Substitutions in a minibinder against the probable transcriptional repressor TraM

The surface of TraM covered by the binder was a long, mostly helical strip, with aromatic side chains at one end, glutamines and a glutamate across the middle, and a loop bearing hydrophobic and acidic residues at the other end. The 69-residue minibinder lay along it through its second helix. All structures and binding outcomes described here were computed, not measured.

Target sequence: MNDMGSSEVNDENKEKEARYSVMTKSELEALAVSAIREHRRLLWADQAVYEEWLRASDDPSISGPVLQTLQDEYVARQKRSEAQQEELSDILDALGFVPDVPFDDDN

Starting binder sequence: LEEEFKEIEKKFDEAIEKVEEAIEEVSKDGSDEAKKAKMELYYIKNQLKNAKLDFSLFAKRVLHELRKQ

Modelled complex:
Amino acid sequence: MNDMGSSEVNDENKEKEARYSVMTKSELEALAVSAIREHRRLLWADQAVYEEWLRASDDPSISGPVLQTLQDEYVARQKRSEAQQEELSDILDALGFVPDVPFDDDN
Amino acid sequence: LEEEFKEIEKKFDEAIEKVEEAIEEVSKDGSDEAKKAKMELYYIKNQLKNAKLDFSLFAKRVLHELRKQ
């Protein structure tokens, strides 16, 4: 059963577009930098949970409930990451360019 | 150039939609093999969405640089 609500997504997008349109470019740029950093953090965390699930799926000593918990966590993380990616895209559309956000090599 | 970038993004969307359809089909089966396949399809969907986002950022940077001339 597919119960993804496309009308729900449209309503949220309209509210976010109105918010972005009243922000200054400096405020939008700060949001974009923060959103890019959050995207990178989520990529790393999501990958770590998937890799934990992959190891657990091959380990016969791991209980079924623990394996199910990891599966549920990964699926929930994907939904959160998808929403964050959509927000980042909306911010960048409003800003009109992609700011340079350096990677932090030393922590 | 902008239309070509939008066509590429549309292709990403079409691939993501097909993966979502496969997830729905696999979800009808409760076997252990189906549950593992579902997880791997979710992972593939995530990789496609990340690749689309990376491409969209690249496209925005290119179009911005061309406008600065």

At the aromatic end, binder residues Lys36, Met39, Tyr42 and Tyr43 gathered around the target's Tyr50, Trp53 and Tyr74. Binder positions 45 to 53 crossed the polar middle, and positions 57 to 64 met the loop. Each mutant was made from the best design so far, initially the starting sequence.

K36Y+K60Q was predicted to impair binding. The binder's Lys36 had rested against target Trp53, while Lys60 had formed a salt bridge with target Asp93. The mutant could not be placed reliably, so its contacts were unknown. Loss of the charge pair was a plausible cause, although either substitution could have been responsible.

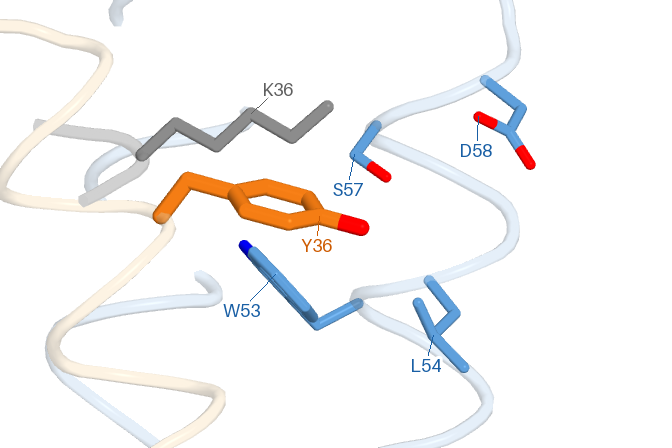
K36Y near target Trp53, Leu54 and Ser57, with the old side chain gray, the new one orange and target residues blue. The close-ups each come from a single predicted structure, whose polar contacts are dashed; the text goes by what most predictions agree on, which may be fewer bonds.

With K45R+L53E, the modelled binder appeared to bind about as tightly as before, and the pair was not kept. Arg45 preserved the salt bridge to target Glu82, as expected of another cation. Glu53 still touched target His39 but lost the leucine's contact with Gln85. Elsewhere, binder Glu40 gained a hydrogen bond to target Tyr50.

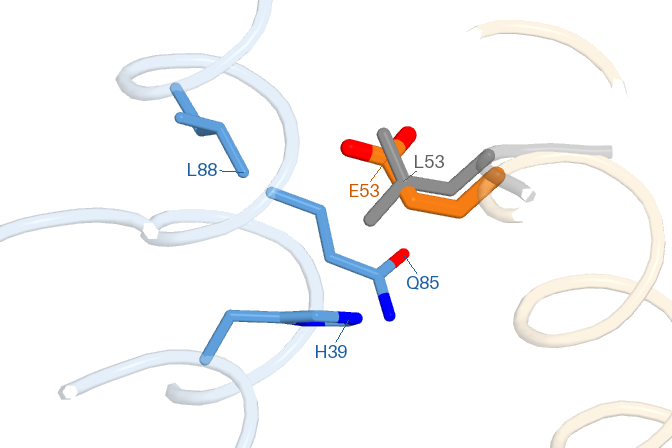
L53E beside target His39, Gln85 and Leu88.

Following E24D+Y43D+K49Y+N50Q, the complex showed impaired predicted binding and no dependable arrangement. Binder Glu24, in the first helix, had made no lasting contact. However, Tyr43 and Asn50 had hydrogen-bonded to target Gln47 and Gln85, respectively, and Lys49 had lain against target Glu82. Disturbing these three together probably cost more than the change at position 24.

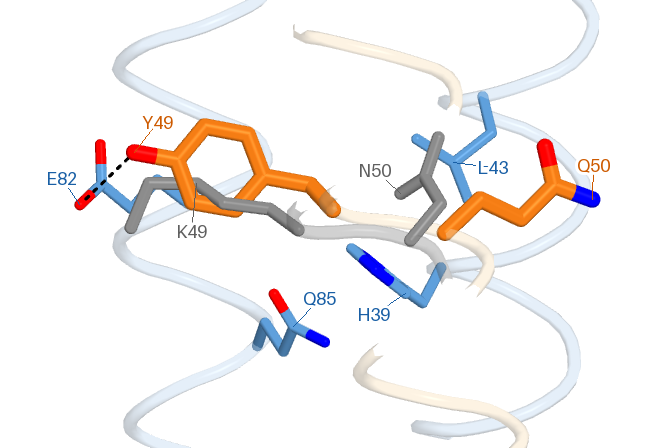
K49Y+N50Q with target His39, Leu43, Glu82 and Gln85.

The computed effect of L57W, judged against the best design so far, was neutral. Binder Leu57 had touched target Val98, whereas the larger indole also reached the target's Ile36, His39, Leu88 and Leu92. This broader packing brought no evident advantage, and the starting design was retained.

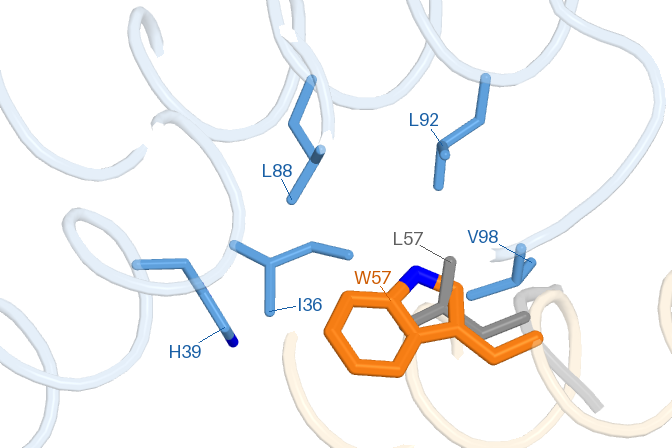
L57W among target Ile36, His39, Leu88, Leu92 and Val98.

For predicted binding, R61K was beneficial, and this mutant became the best design so far. Lys61 kept the arginine's contact with target Val98 but gave up its hydrogen bond to the backbone of Pro99. Binder Glu40 gained a hydrogen bond to target Tyr50, but that bond had also accompanied the neutral K45R+L53E, so the contacts did not readily explain the gain.

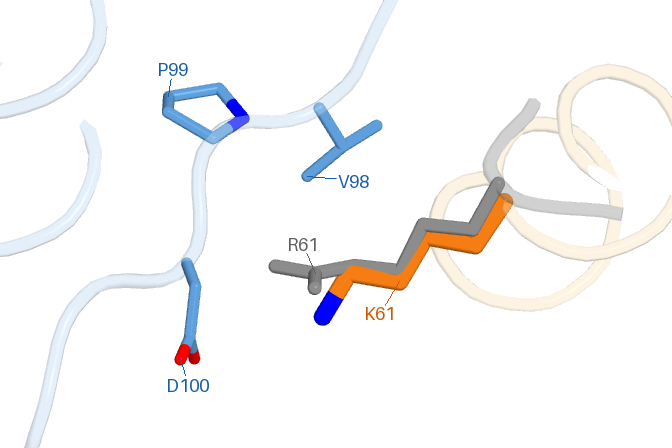
R61K beside target Val98, Pro99 and Asp100.

K49I+L53G was a probable impairment in the model. Ile49 still touched target Glu82 but could not form the salt bridge that Lys49 now made, and binder Lys45 lost its bridge to the same glutamate. Gly53 gave up contact with target His39 and only grazed Gln85. Both the lost charge pairs and glycine's poor helix propensity may have contributed.

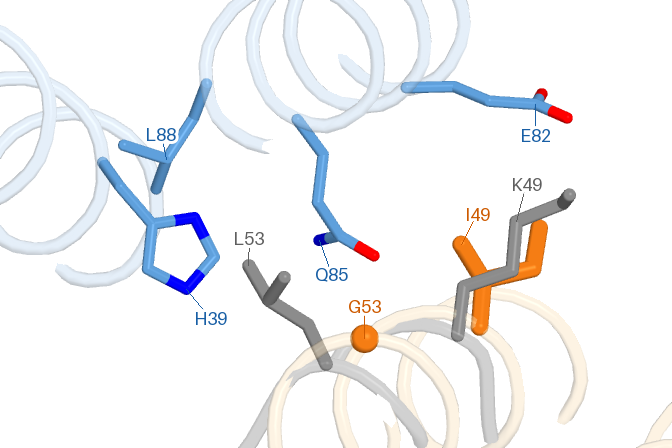
K49I+L53G with target His39, Glu82, Gln85 and Leu88.

With K36I, the binder was predicted to bind less tightly. Lys36 had lain against target Trp53, which the shorter, branched isoleucine scarcely reached. Hydrogen bonds from binder Glu40 and Asn46 to target Tyr50 and Tyr74 also disappeared. Reach and flexibility seemed to matter more here than hydrophobicity.

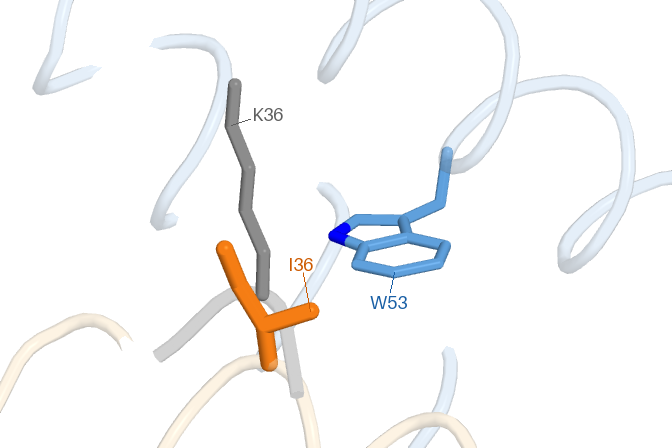
K36I next to target Trp53.

Following M39L+Y42N+Y43L+K60V, predicted binding was severely impaired, and the binder had no reliable placement. The substitutions removed both binder tyrosines from the aromatic end, altered the methionine that met target Trp53, Gln71 and Tyr74, and took away the charged partner of target Asp93. Both ends of the interface were probably weakened, though no single substitution could be blamed.

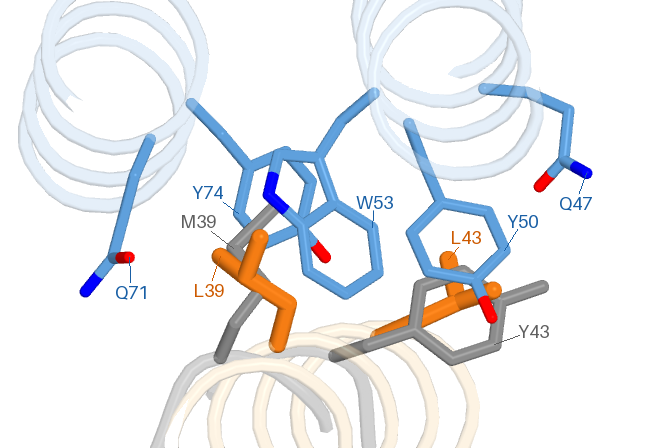
M39L+Y43L among target Gln47, Tyr50, Trp53, Gln71 and Tyr74.

The effect of K35Y+Y43I+K49N+L53Y on computed binding was a reduction. Tyr35 gained hydrogen bonds to target Gln68 and Gln71, and Tyr53 lay against target His39 and Leu88. However, Ile43 lost the hydrogen bond to target Gln47, Asn49 replaced a salt bridge to target Glu82 with a hydrogen bond, and binder Lys36 left target Trp53. The losses apparently outweighed the new contacts.

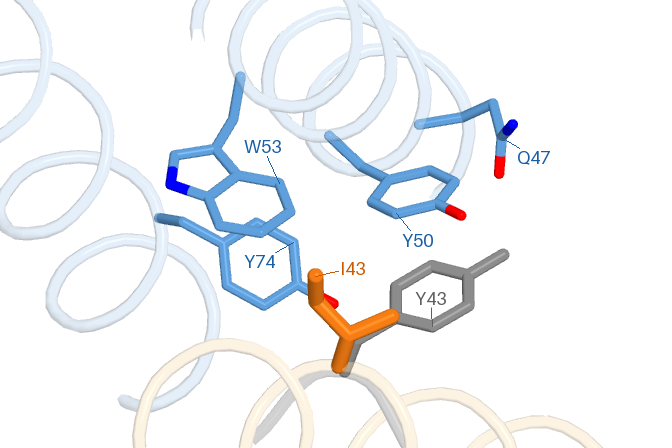
Y43I with target Gln47, Tyr50, Trp53 and Tyr74.

K60D alone was very harmful to predicted binding. Binder Lys60 had paired with target Asp93 and rested on Val98, and the mutant yielded no trustworthy complex. A short acidic side chain would replace that attraction with repulsion, which suggested that the positive charge helped to anchor this end of the helix.

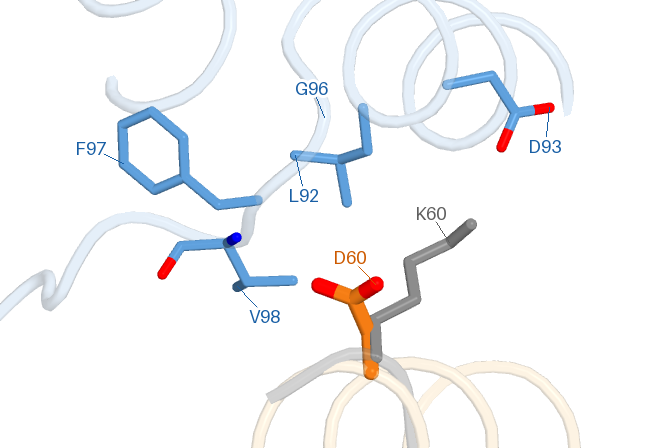
K60D, laid onto the earlier design's pose, near target Leu92, Asp93 and Val98.

K35E was a probable impairment by the same calculation. Binder Lys35 had only brushed target Gln68 and Gln71, and Glu35 brushed Gln71 alone. These marginal contacts explained little, although the hydrogen bonds from binder Glu40 and Asn46 to target Tyr50 and Tyr74 were again lost.

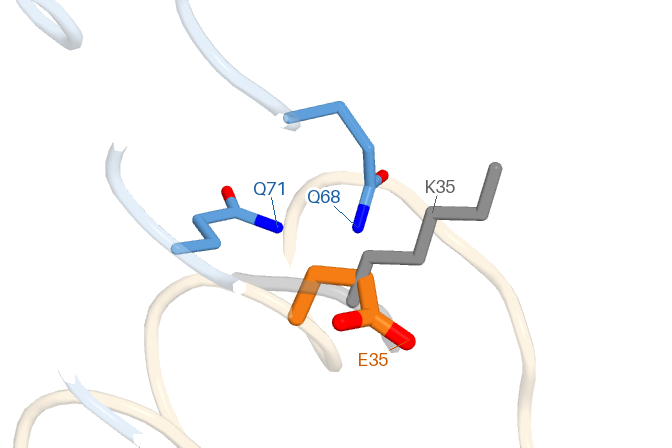
K35E near target Gln68 and Gln71.

With Y42S+Y43I+K45H+N50Y, the binder was expected to bind far less tightly, and its position became uncertain. The mutant lacked the two rings that had covered target Tyr50, Tyr74 and Val75, as well as a lysine paired with target Glu82. A bulky tyrosine also replaced Asn50, which had hydrogen-bonded to target Gln85. Their separate costs could not be resolved.

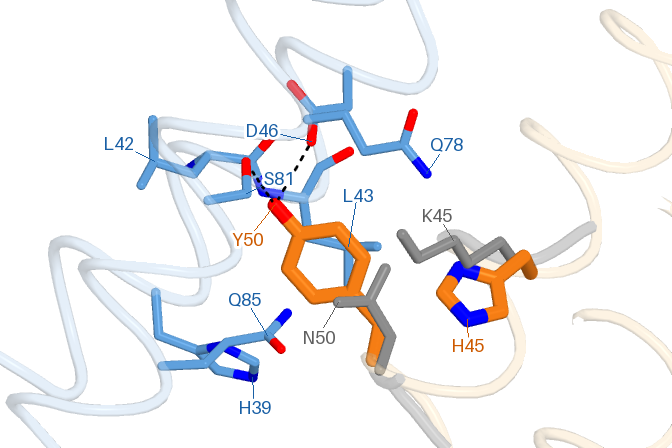
K45H+N50Y near target His39, Leu43, Asp46, Gln78 and Gln85.

Following Y42M, the modelled complex showed impaired binding. Binder Tyr42 had packed against target Tyr74, Val75 and Gln78, all of which methionine merely skimmed. Binder Asn50 and Asp54 gained contacts with target His39, while Glu40 lost its bond to target Tyr50. The broad ring seemed to fill this site better than a slender chain.

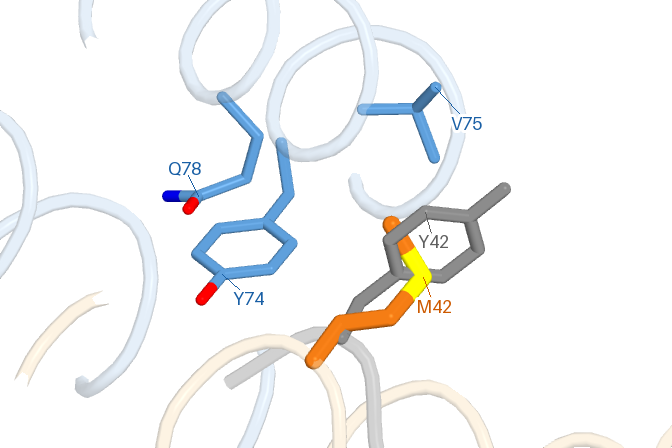
Y42M against target Tyr74, Val75 and Gln78.

Judged against the best design so far, E40I+K61Y reduced predicted binding. Ile40 kept contact with target Trp53 but had no polar group to offer target Tyr50. Tyr61 made no persistent contact, whereas the lysine had rested on target Val98. Either loss could have accounted for the result.

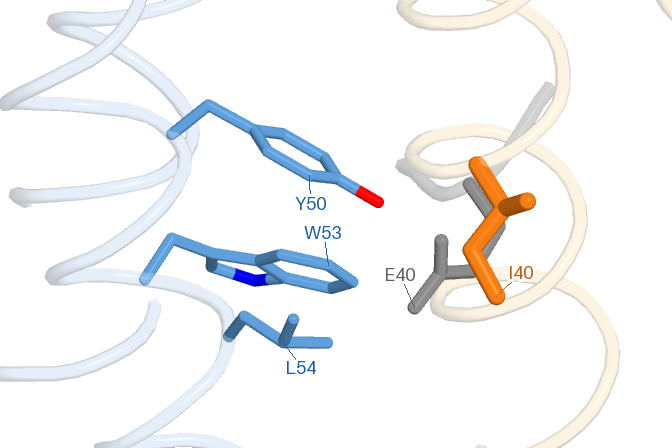
E40I beside target Tyr50, Trp53 and Leu54.

For computed binding, M39F+E40Q+N46A+L57W was beneficial, and all four substitutions were carried forward with R61K. Phe39 added target Tyr50 to the methionine's contacts with Trp53, Gln71 and Tyr74, plausibly because a ring suited that aromatic cluster. Gln40 preserved the glutamate's contacts, Ala46 stayed against target Gln78 without the hydrogen bond to Tyr74, and Trp57 lay on target His39, Leu88 and Leu92. The gain came despite the loss of binder Lys45's salt bridge. Since L57W alone had been neutral earlier, the benefit probably depended on the other substitutions or their combination.

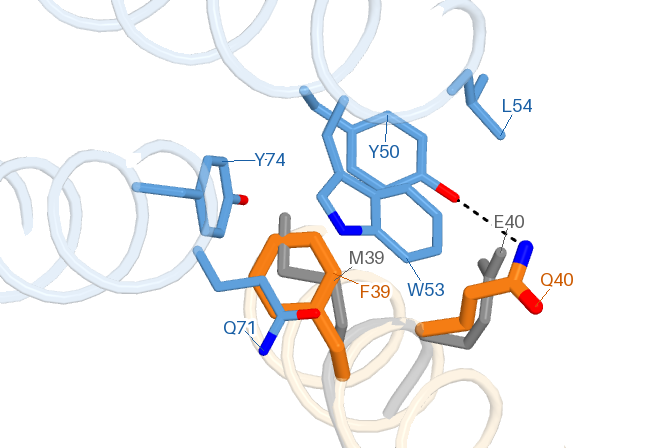
M39F+E40Q among target Tyr50, Trp53, Gln71 and Tyr74.

Y43W+A46E+W57M+K61S was predicted to be a severe impairment. Trp43 retained the tyrosine's packing but not its hydrogen bond to target Gln47. Glu46 hydrogen-bonded to target Tyr74 but brought its negative charge close to target Asp46, a likely source of repulsion. Met57 lost the indole's contacts with target His39 and Leu88, and Ser61 lost the salt bridge that Lys61 had by then formed with target Asp100.

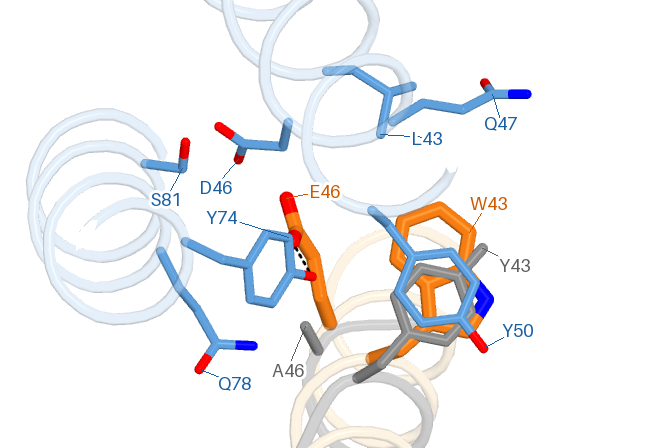
Y43W+A46E with target Asp46, Gln47, Tyr50, Tyr74 and Gln78.

With L53A+D54E, the modelled binder appeared to bind far more tightly, and both substitutions were kept. Binder Asp54 had scarcely reached target His39, whereas Glu54, one methylene longer, packed against it and formed a hydrogen bond. Ala53 largely withdrew from target Gln85, while binder Trp57 gained contact with that glutamine and a hydrogen bond to target Ser89. The smaller alanine may have made room for the indole, although neither substitution was tested alone. Binder Gln40 lost its bond to target Tyr50, suggesting that this bond was dispensable.

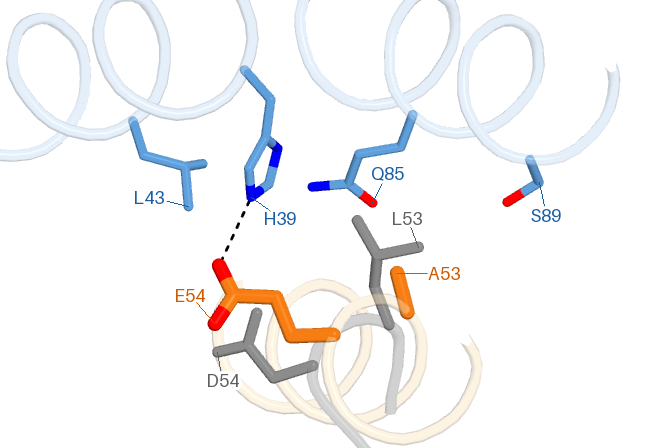
L53A+D54E near target His39, Leu43, Gln85 and Ser89.

The best design overall therefore carried M39F+E40Q+N46A+L53A+D54E+L57W+R61K. Its interface was modelled with confidence, and its predicted binding was far better than that of the starting design.

Final binder sequence: LEEEFKEIEKKFDEAIEKVEEAIEEVSKDGSDEAKKAKFQLYYIKAQLKNAKAEFSWFAKKVLHELRKQ

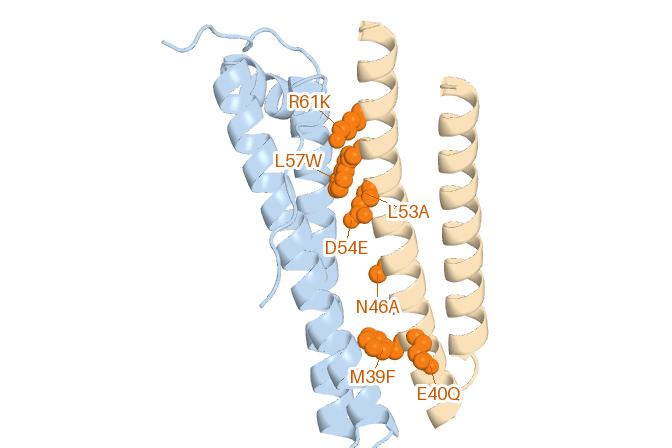
The final complex, with the target pale blue, the binder pale orange and side chains that differ from the start as orange spheres.

Taken together, the predictions favored a helix that engaged the whole strip. At the aromatic end, they favored a long lysine at binder position 36 against target Trp53, phenylalanine at 39, and tyrosines at 42 and 43, the latter hydrogen-bonded to target Gln47. In the middle, they favored a small residue at 46, a cation at 49 for target Glu82, and asparagine at 50 for target Gln85. Toward the loop, the preferred combination was alanine at 53, glutamate at 54 reaching target His39, and tryptophan at 57 over target Leu88 and Leu92, followed by lysines at 60 and 61 facing target Asp93 and Asp100.

Single substitutions supported the choices at binder positions 36, 42, 60 and 61, while the others rested on combined changes. The predictions argued against acidic residues at 60 and 35, a short branched residue at 36, and removal of the ring at 42. Less directly, they also disfavored an acid at 46, glycine at 53, and loss of the hydrogen-bonding tyrosine at 43.